The target is the CRISPR-associated endoribonuclease Cas2 from the TACK group.

Target sequence: MQYILVYDVSEDDVRNKLRRLLEDYGAKRIQYSAFTAELEEPQLMEIMQKAERLLRGVNGSLIAIPVCSKDESKRISIGRRMEETTVF

Starting nanobody, numbered sequentially along the chain: EVQLVESGGGLVQAGGSLRLFCAASGFTVSSYFMAWLRQAPGKRREWVALITPGGRTIYADSVKDRFTISRDNAKNTVSLQMNSLKPEDTAIYFCARLERLINWLWGQGTQVTVSS

All structures and binding changes described here come from computational prediction, and none has been measured.

## Round 1: Leu105

With p.Leu105Val in CDR3, predicted binding is essentially unchanged. Leucine only grazes target Ile76, Ser77 and Gly79, and valine keeps no consistent contact. The pose shifts and binder Ile102 meets target Glu83, with no net benefit. The starting design remains the parent sequence.

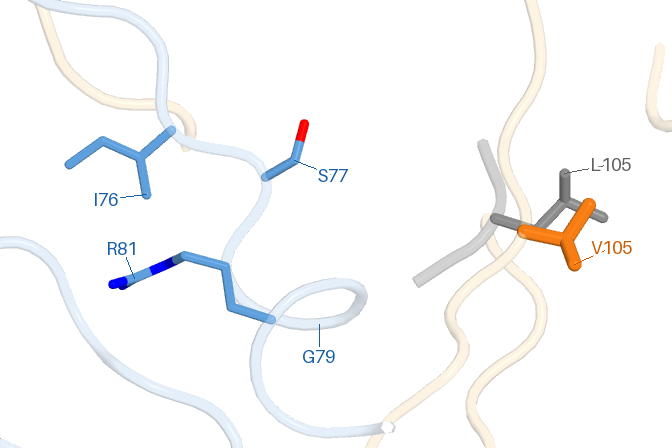
The p.Leu105Val site, old side chain in gray and new in orange, with target Ile76, Ser77, Gly79 and Arg81 in blue. Throughout, dashed lines are the polar contacts of just the one model drawn; the text counts only contacts that most of the models share.

## Round 2: Pro53, Gly54 and Arg100

Together, p.Pro53Ile, p.Gly54Thr and p.Arg100Tyr reduce predicted binding. In the parent's CDR2, Pro53 rests against target Asp8 and the Gly54 backbone hydrogen-bonds to it, while Arg100 in CDR3 skims target Leu62 and Ile63. The variant cannot be placed reliably. Branched side chains may distort the turn around Asp8, but no substitution is tested alone.

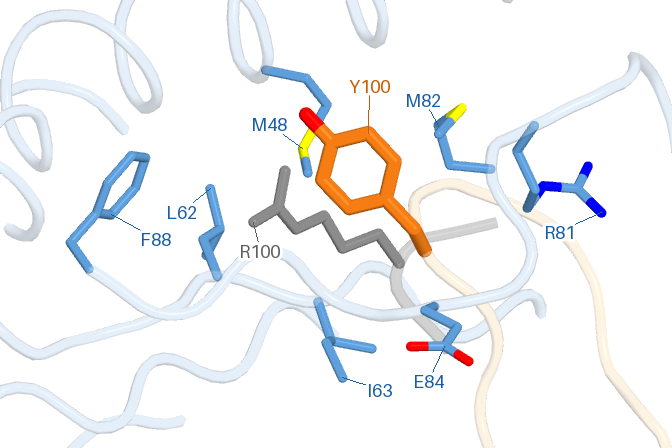
The p.Arg100Tyr site with target Met48, Leu62 and Ile63.

## Round 3: Phe33, Pro53, Asn103 and Leu105

This round combines p.Phe33Ile, p.Pro53Val, p.Asn103Ala and p.Leu105Val, and predicted binding is reduced. Phe33 in CDR1 covers target strand residues Val6, Tyr7, Asp8 and Ile63, whereas binder Asn103 and Leu105 are peripheral. No dependable pose emerges. Since Val105 alone was neutral, losing the broad aromatic ring or the rigid proline is a likelier cause.

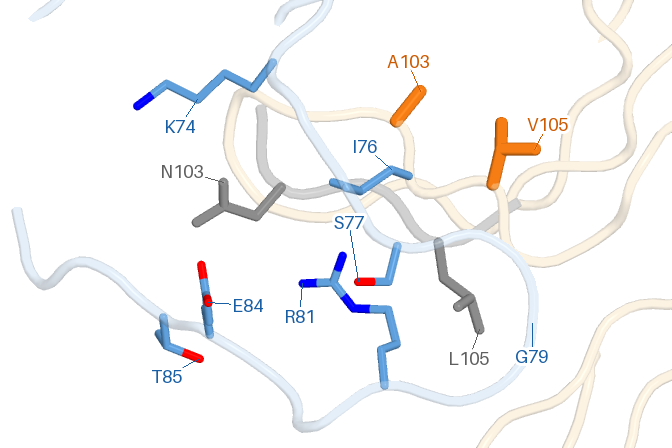
The p.Asn103Ala and p.Leu105Val sites, laid onto the earlier design's pose, with target Ile76, Ser77, Arg81 and Glu84.

## Round 4: Leu50, Thr52, Ile58 and Leu101

The substitutions p.Leu50Val, p.Thr52Arg, p.Ile58Val and p.Leu101Tyr improve predicted binding. Binder Thr52 contacts and hydrogen-bonds to target Asp8. The longer arginine lies along target Val6, Asp8 and Ser33 and hydrogen-bonds to the backbone of Tyr7, Tyr32 and Ser33, plausibly tying neighboring segments together.

Binder Val58 keeps isoleucine's contacts with target Val6, Gln31 and Ala34, while Val50 gives up target Val6 and only brushes Ile65. The light contact at binder position 101 moves from target Thr86 and Phe88 to Met48. In the shifted pose, binder Arg100 bonds to the target Met48 backbone and Trp104 leaves target Pro66. Credit belongs to the set, which becomes the parent sequence.

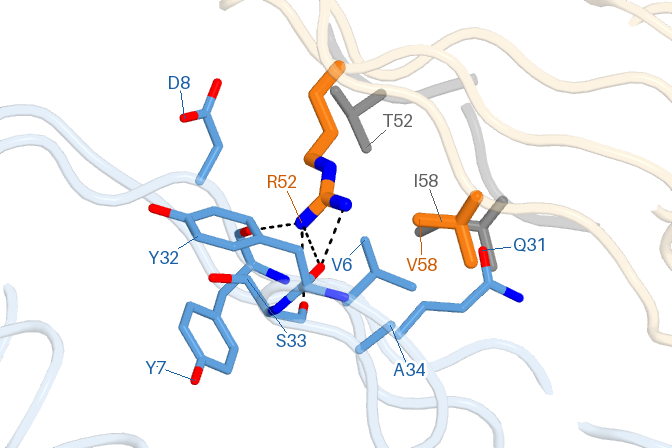
The p.Thr52Arg and p.Ile58Val sites with target Val6, Tyr7, Asp8, Gln31, Tyr32, Ser33 and Ala34.

## Round 5: Arg52, Pro53 and Arg100

After p.Arg52His, p.Pro53Leu and p.Arg100Phe, predicted binding is sharply reduced. The set removes the binder's Arg52 bonds to the target backbone, its proline beside target Asp8, and its Arg100 contacts with helix residues Met48 and Glu52. The resulting pose is uncertain, but histidine and phenylalanine probably cannot reproduce arginine's long polar reach.

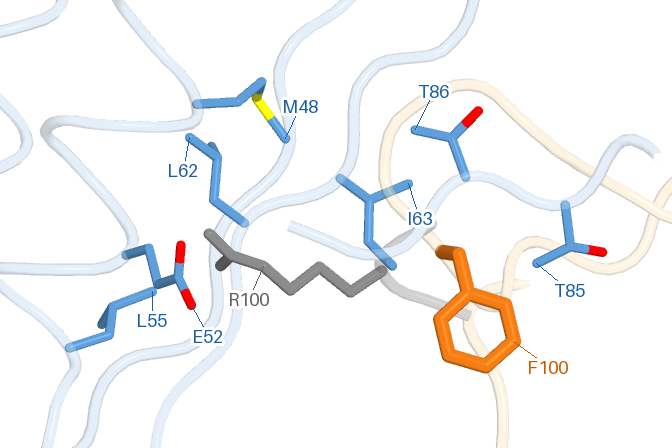
The p.Arg100Phe site with target Met48, Glu52, Leu62 and Ile63.

## Round 6: Val58

On its own, p.Val58Ser greatly reduces predicted binding. Valine in CDR2 sits against target Val6, Gln31 and Ala34, and with serine the complex has no trustworthy arrangement. This largely nonpolar strand patch appears to need hydrocarbon cover that a small hydroxyl side chain cannot supply.

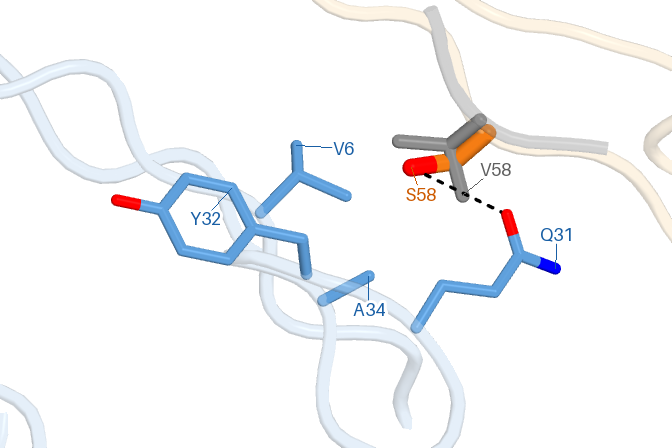
The p.Val58Ser site with target Val6, Gln31, Tyr32 and Ala34.

## Round 7: Gly54, Arg56, Val58 and Arg100

Combining p.Gly54Lys, p.Arg56Ala, p.Val58Ile and p.Arg100Leu leaves predicted binding much reduced. The set adds bulk beside target Asp8, shortens the side chain lying against target Tyr32, and removes the arginine that bonds to target Met48. Without a reliable pose, the cause stays open. Ile58 fitted its patch in the starting design, so it is a less obvious suspect.

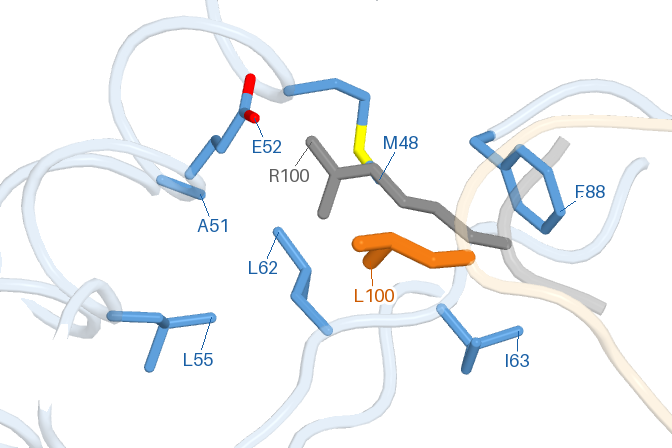
The p.Arg100Leu site with target Met48, Glu52, Leu55 and Leu62.

## Round 8: Gly54, Arg100 and Ile102

With p.Gly54Ser, p.Arg100Ser and p.Ile102Asn, predicted binding is greatly improved. Binder Ser54 keeps glycine's backbone hydrogen bond to target Asp8 and adds one from its hydroxyl, a good match for a carboxylate. Binder Ser100 gives up target Met48 and Glu52 and forms a backbone-to-backbone bond with Ala64, perhaps because a small residue lets CDR3 approach that strand.

Binder Ile102 lay against target Glu83, Glu84 and Thr85, while asparagine has no lasting partner. The individual contributions are unresolved, and all three substitutions enter the parent sequence.

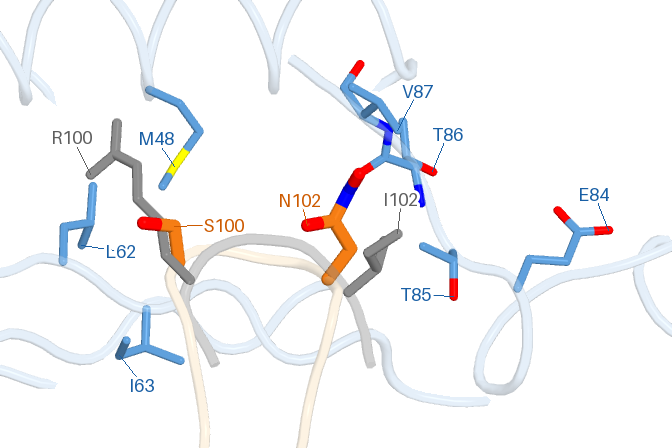
The p.Arg100Ser and p.Ile102Asn sites with target Met48, Leu62, Ile63, Glu84 and Thr85.

## Round 9: Arg52

The single substitution p.Arg52Ser reduces predicted binding. Serine contacts and hydrogen-bonds to target Asp8 but no longer reaches the backbone of Tyr7, Tyr32 and Ser33. Binder Arg56 also ends up near target Arg15, a potentially repulsive pairing. The comparison suggests that arginine's wider network is worth more than a local bond to Asp8.

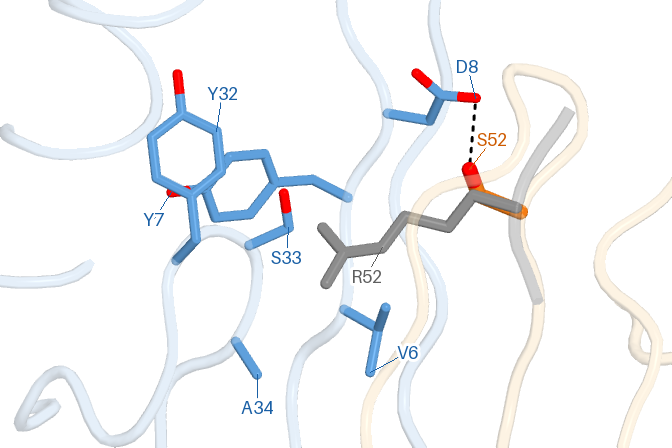
The p.Arg52Ser site with target Tyr7, Asp8, Tyr32 and Ser33.

## Round 10: Arg52, Arg56, Glu99 and Tyr101

When p.Arg52Leu, p.Arg56Leu, p.Glu99Phe and p.Tyr101Val are made together, predicted binding is heavily reduced. Besides Arg52, they replace binder side chains that meet target Tyr32 and Met45 and skim Ile63. The placement is too uncertain to read new contacts. Leucine's inability to make the Arg52 hydrogen bonds probably contributes.

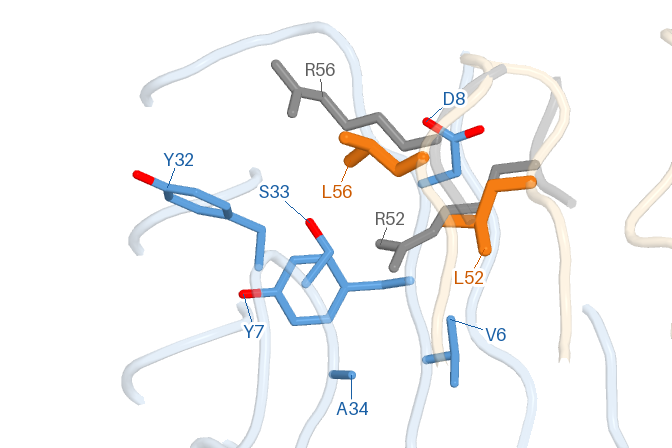
The p.Arg52Leu and p.Arg56Leu sites with target Tyr7, Asp8, Tyr32 and Ser33.

## Round 11: Pro53, Tyr59 and Tyr101

The set p.Pro53Asp, p.Tyr59Gln and p.Tyr101Trp strongly reduces predicted binding. In the parent, Pro53 touches target Asp8, the Tyr59 backbone bonds to target Gln31, and Tyr101 rests on target Met45. No convincing pose results. A negative charge beside Asp8 could be repulsive, though the other substitutions may matter too.

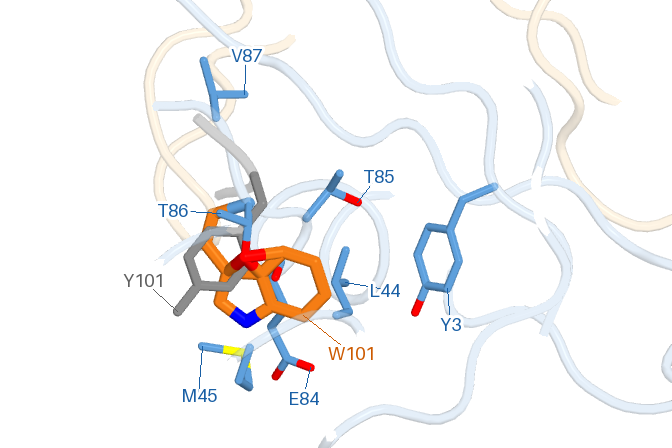
The p.Tyr101Trp site with target Tyr3, Leu44 and Met45.

## Round 12: Ser54

With p.Ser54Phe alone, predicted binding is markedly reduced. The backbone bond to target Asp8 survives and the ring spreads over target Asp8, Val9, Ser10 and Asn59, but the hydroxyl bond disappears. The pose shifts, returning binder Trp104 to target Pro66. Extra contact area apparently cannot compensate for a poorer fit to this mostly polar spot.

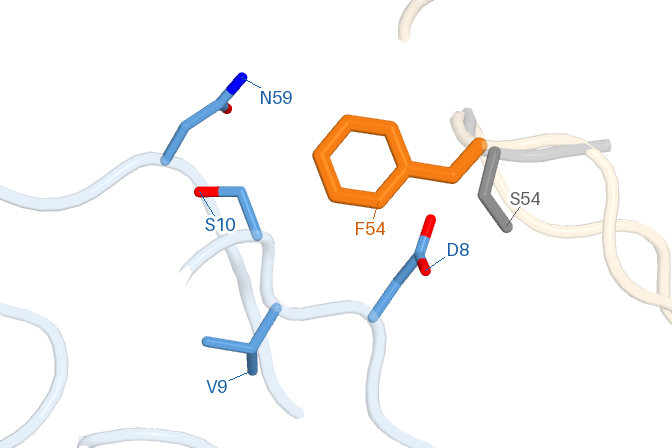
The p.Ser54Phe site with target Asp8, Val9, Ser10 and Asn59.

## Round 13: Phe33, Arg56, Asn102 and Asn103

Under p.Phe33Tyr, p.Arg56Asn, p.Asn102Pro and p.Asn103His, predicted binding is substantially reduced. Binder Tyr33 keeps most of phenylalanine's contacts and adds hydrogen bonds to target Ser61 and the Asp8 backbone. However, binder Asn56 scarcely reaches target Tyr32, and Ser100 loses its bond to target Ala64. Binder Pro102 and His103 contribute little contact. The losses, or a proline-constrained CDR3, may outweigh the new bonds.

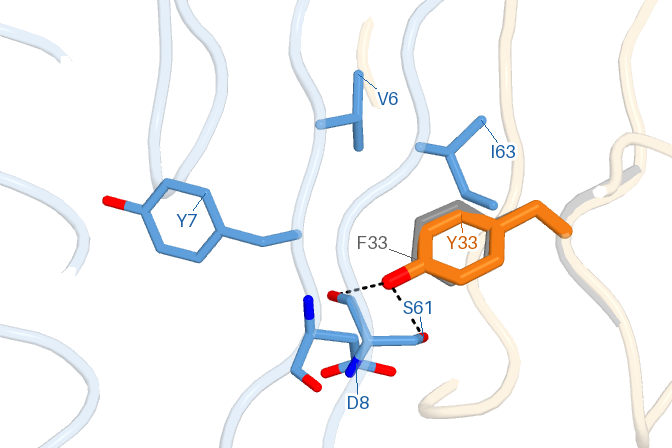
The p.Phe33Tyr site, with the old binder laid onto the new pose, beside target Val6, Asp8, Ser61 and Ile63.

## Round 14: Arg56, Val58 and Tyr101

This round makes p.Arg56Met, p.Val58Ser and p.Tyr101Leu, and predicted binding is greatly reduced. Binder Met56 keeps target Tyr32 and adds Ser33, but Ser58 loses target Val6 and only brushes Gln31, Tyr32 and Ala34. Binder Leu101 leaves target Met45. As the pose shifts, binder Trp104 meets target Pro66 and Arg52 loses its bond to target Tyr32. Round 6 makes Ser58 a likely contributor.

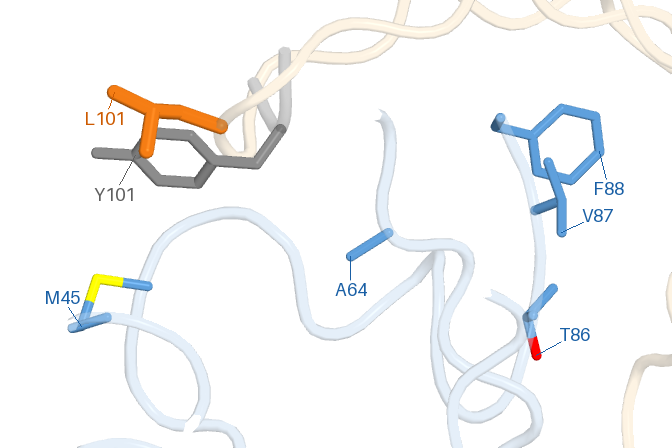
The p.Tyr101Leu site with target Met45, Ala64, Thr86 and Phe88.

## Round 15: Arg52, Thr57, Leu98 and Tyr101

Together, p.Arg52Ile, p.Thr57Gly, p.Leu98His and p.Tyr101Ser reduce predicted binding. Binder Ile52 retains only target Asp8, His98 keeps target Ile63 but loses Ile65, and Ser101 trades target Met45 for a glancing contact with Ala64. Binder position 57 stays marginal.

The shifted pose brings binder Val2 and Leu4 onto target Met82 and Trp104 onto target Ile63, while binder Val58 and Ser100 lose target Gln31 and Ala64, respectively. The new contacts seem insufficient to replace the central ones.

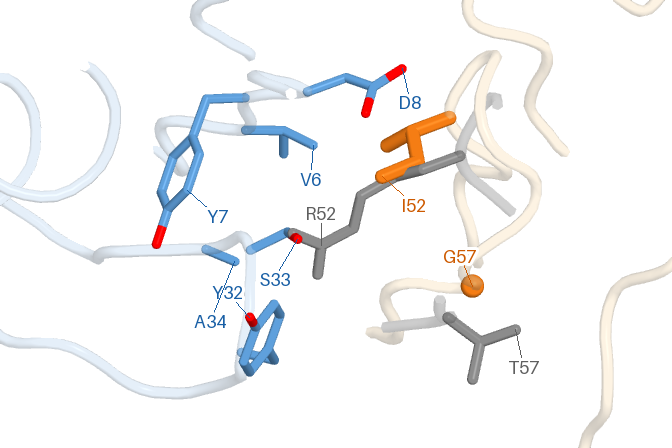
The p.Arg52Ile and p.Thr57Gly sites with target Tyr7, Asp8, Tyr32 and Ser33.

## Round 16: Val58, Leu98 and Tyr101

With p.Val58Ile, p.Leu98Asp and p.Tyr101Leu, predicted binding is severely reduced. Binder Leu98 lies against target Ile63 and Ile65, where a carboxylate would be costly to bury. That is the likeliest explanation, since Ile58 and Leu101 both occur in the starting design, but the unresolved pose cannot confirm it.

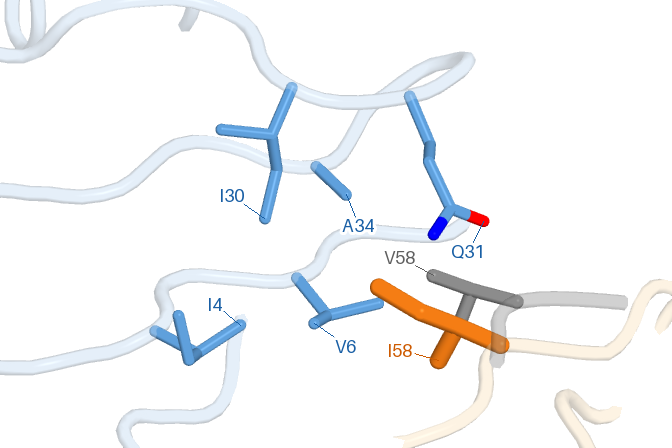
The p.Val58Ile site with target Val6, Gln31 and Ala34.

## Round 17: Arg56, Glu99, Tyr101 and Asn102

The combination p.Arg56Asn, p.Glu99Leu, p.Tyr101Leu and p.Asn102Asp sharply reduces predicted binding. Binder Arg56 and Tyr101 contact target Tyr32 and Met45 in the parent, while Glu99 and Asn102 do little. The variant's position is indeterminate. Shortening the contacting side chains may matter, as rounds 13 and 14 also hint.

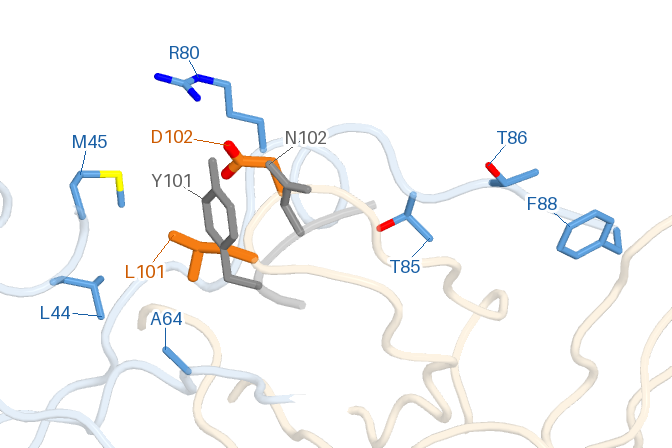
The p.Tyr101Leu and p.Asn102Asp sites with target Met45, Ala64, Thr85 and Thr86.

## Round 18: Asn102

By itself, p.Asn102Gly improves predicted binding. Asparagine has no stable partner and glycine merely grazes target Met82, but their neighbors rearrange. Binder Ser100 exchanges its bond to target Ala64 for one to the Leu62 backbone, and Tyr101 leaves target Met45 to bond to the Met48 backbone. Glycine's flexibility may let CDR3 settle more favorably. It joins the parent sequence.

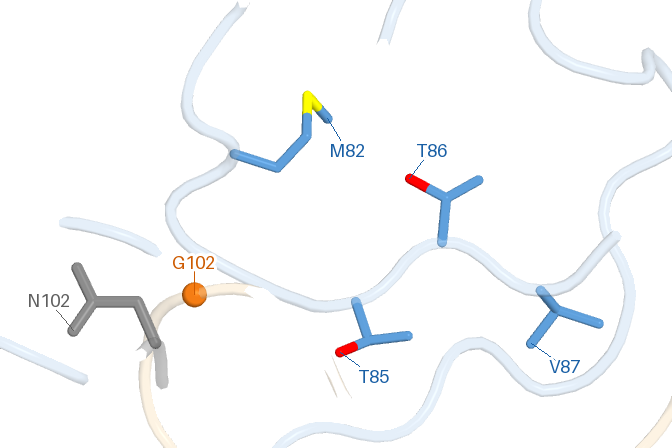
The p.Asn102Gly site with target Met82, Thr85, Thr86 and Val87.

## Round 19: Ser100

With p.Ser100Asn, predicted binding is reduced. Asparagine touches target Ile63 and Phe88 but loses serine's bond to the Leu62 backbone. Binder framework Arg44 also loses its bond to the target Ser69 backbone. Serine's compact hydroxyl seems better suited to this strand, and it is retained.

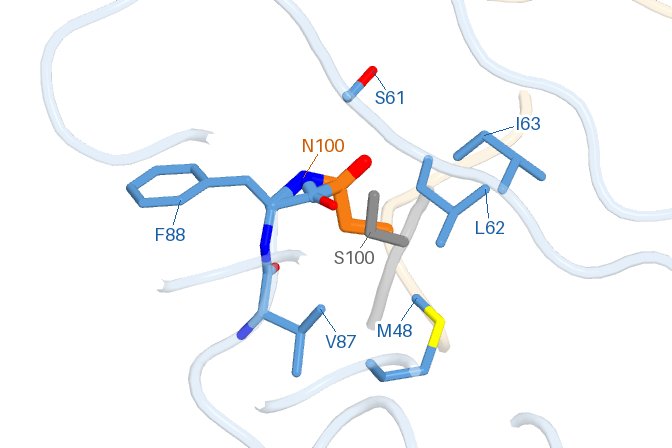
The p.Ser100Asn site with target Leu62, Ile63 and Phe88.

## The design and the target's preferences

The best design comes from round 18 and carries p.Leu50Val, p.Thr52Arg, p.Gly54Ser, p.Ile58Val, p.Arg100Ser, p.Leu101Tyr and p.Ile102Gly. Its interface is confidently modelled, and predicted binding is greatly improved over the start.

Final sequence: EVQLVESGGGLVQAGGSLRLFCAASGFTVSSYFMAWLRQAPGKRREWVAVIRPSGRTVYADSVKDRFTISRDNAKNTVSLQMNSLKPEDTAIYFCARLESYGNWLWGQGTQVTVSS

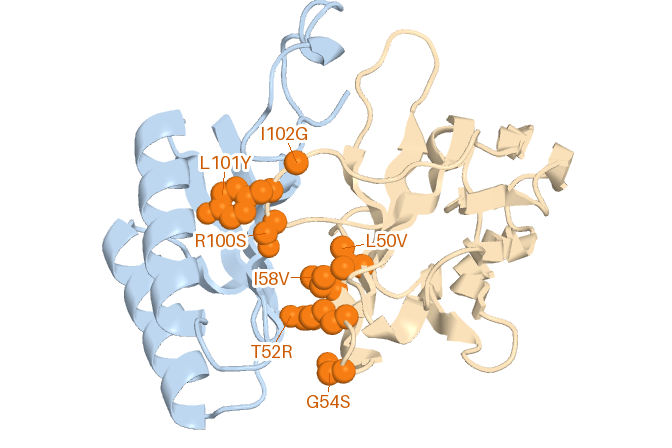
The whole final complex, target in pale blue and binder in pale orange, with side chains that differ from the start as orange spheres.

Around target Asp8, the predictions favor precise polar contacts: arginine at binder position 52, reaching the target backbone at Tyr7, Tyr32 and Ser33, and serine at 54, bonding to the carboxylate. On the target's strands they favor nonpolar cover, with binder Val58 against Gln31 and Ala34, Phe33 over Val6 and Ile63, and Leu98 against Ile63 and Ile65. In CDR3, Ser100 and Tyr101 bond to the target backbone at Leu62 and Met48, apparently helped by a flexible Gly102.

Binder Trp47 and Trp104 also cover target Ile65, and Arg44 reaches target Ser69, but these positions are untested. Binder Pro53, Arg56 and Tyr59 are worth keeping, although the evidence for them, as for Phe33, Leu98 and Tyr101, comes only from combined substitutions.

The predictions most clearly disfavor serine at binder position 52 or 58, phenylalanine at 54 and asparagine at 100. More tentatively, they argue against negative charge beside target Asp8 or against Ile63 and Ile65, and against added contact area that costs an established hydrogen bond.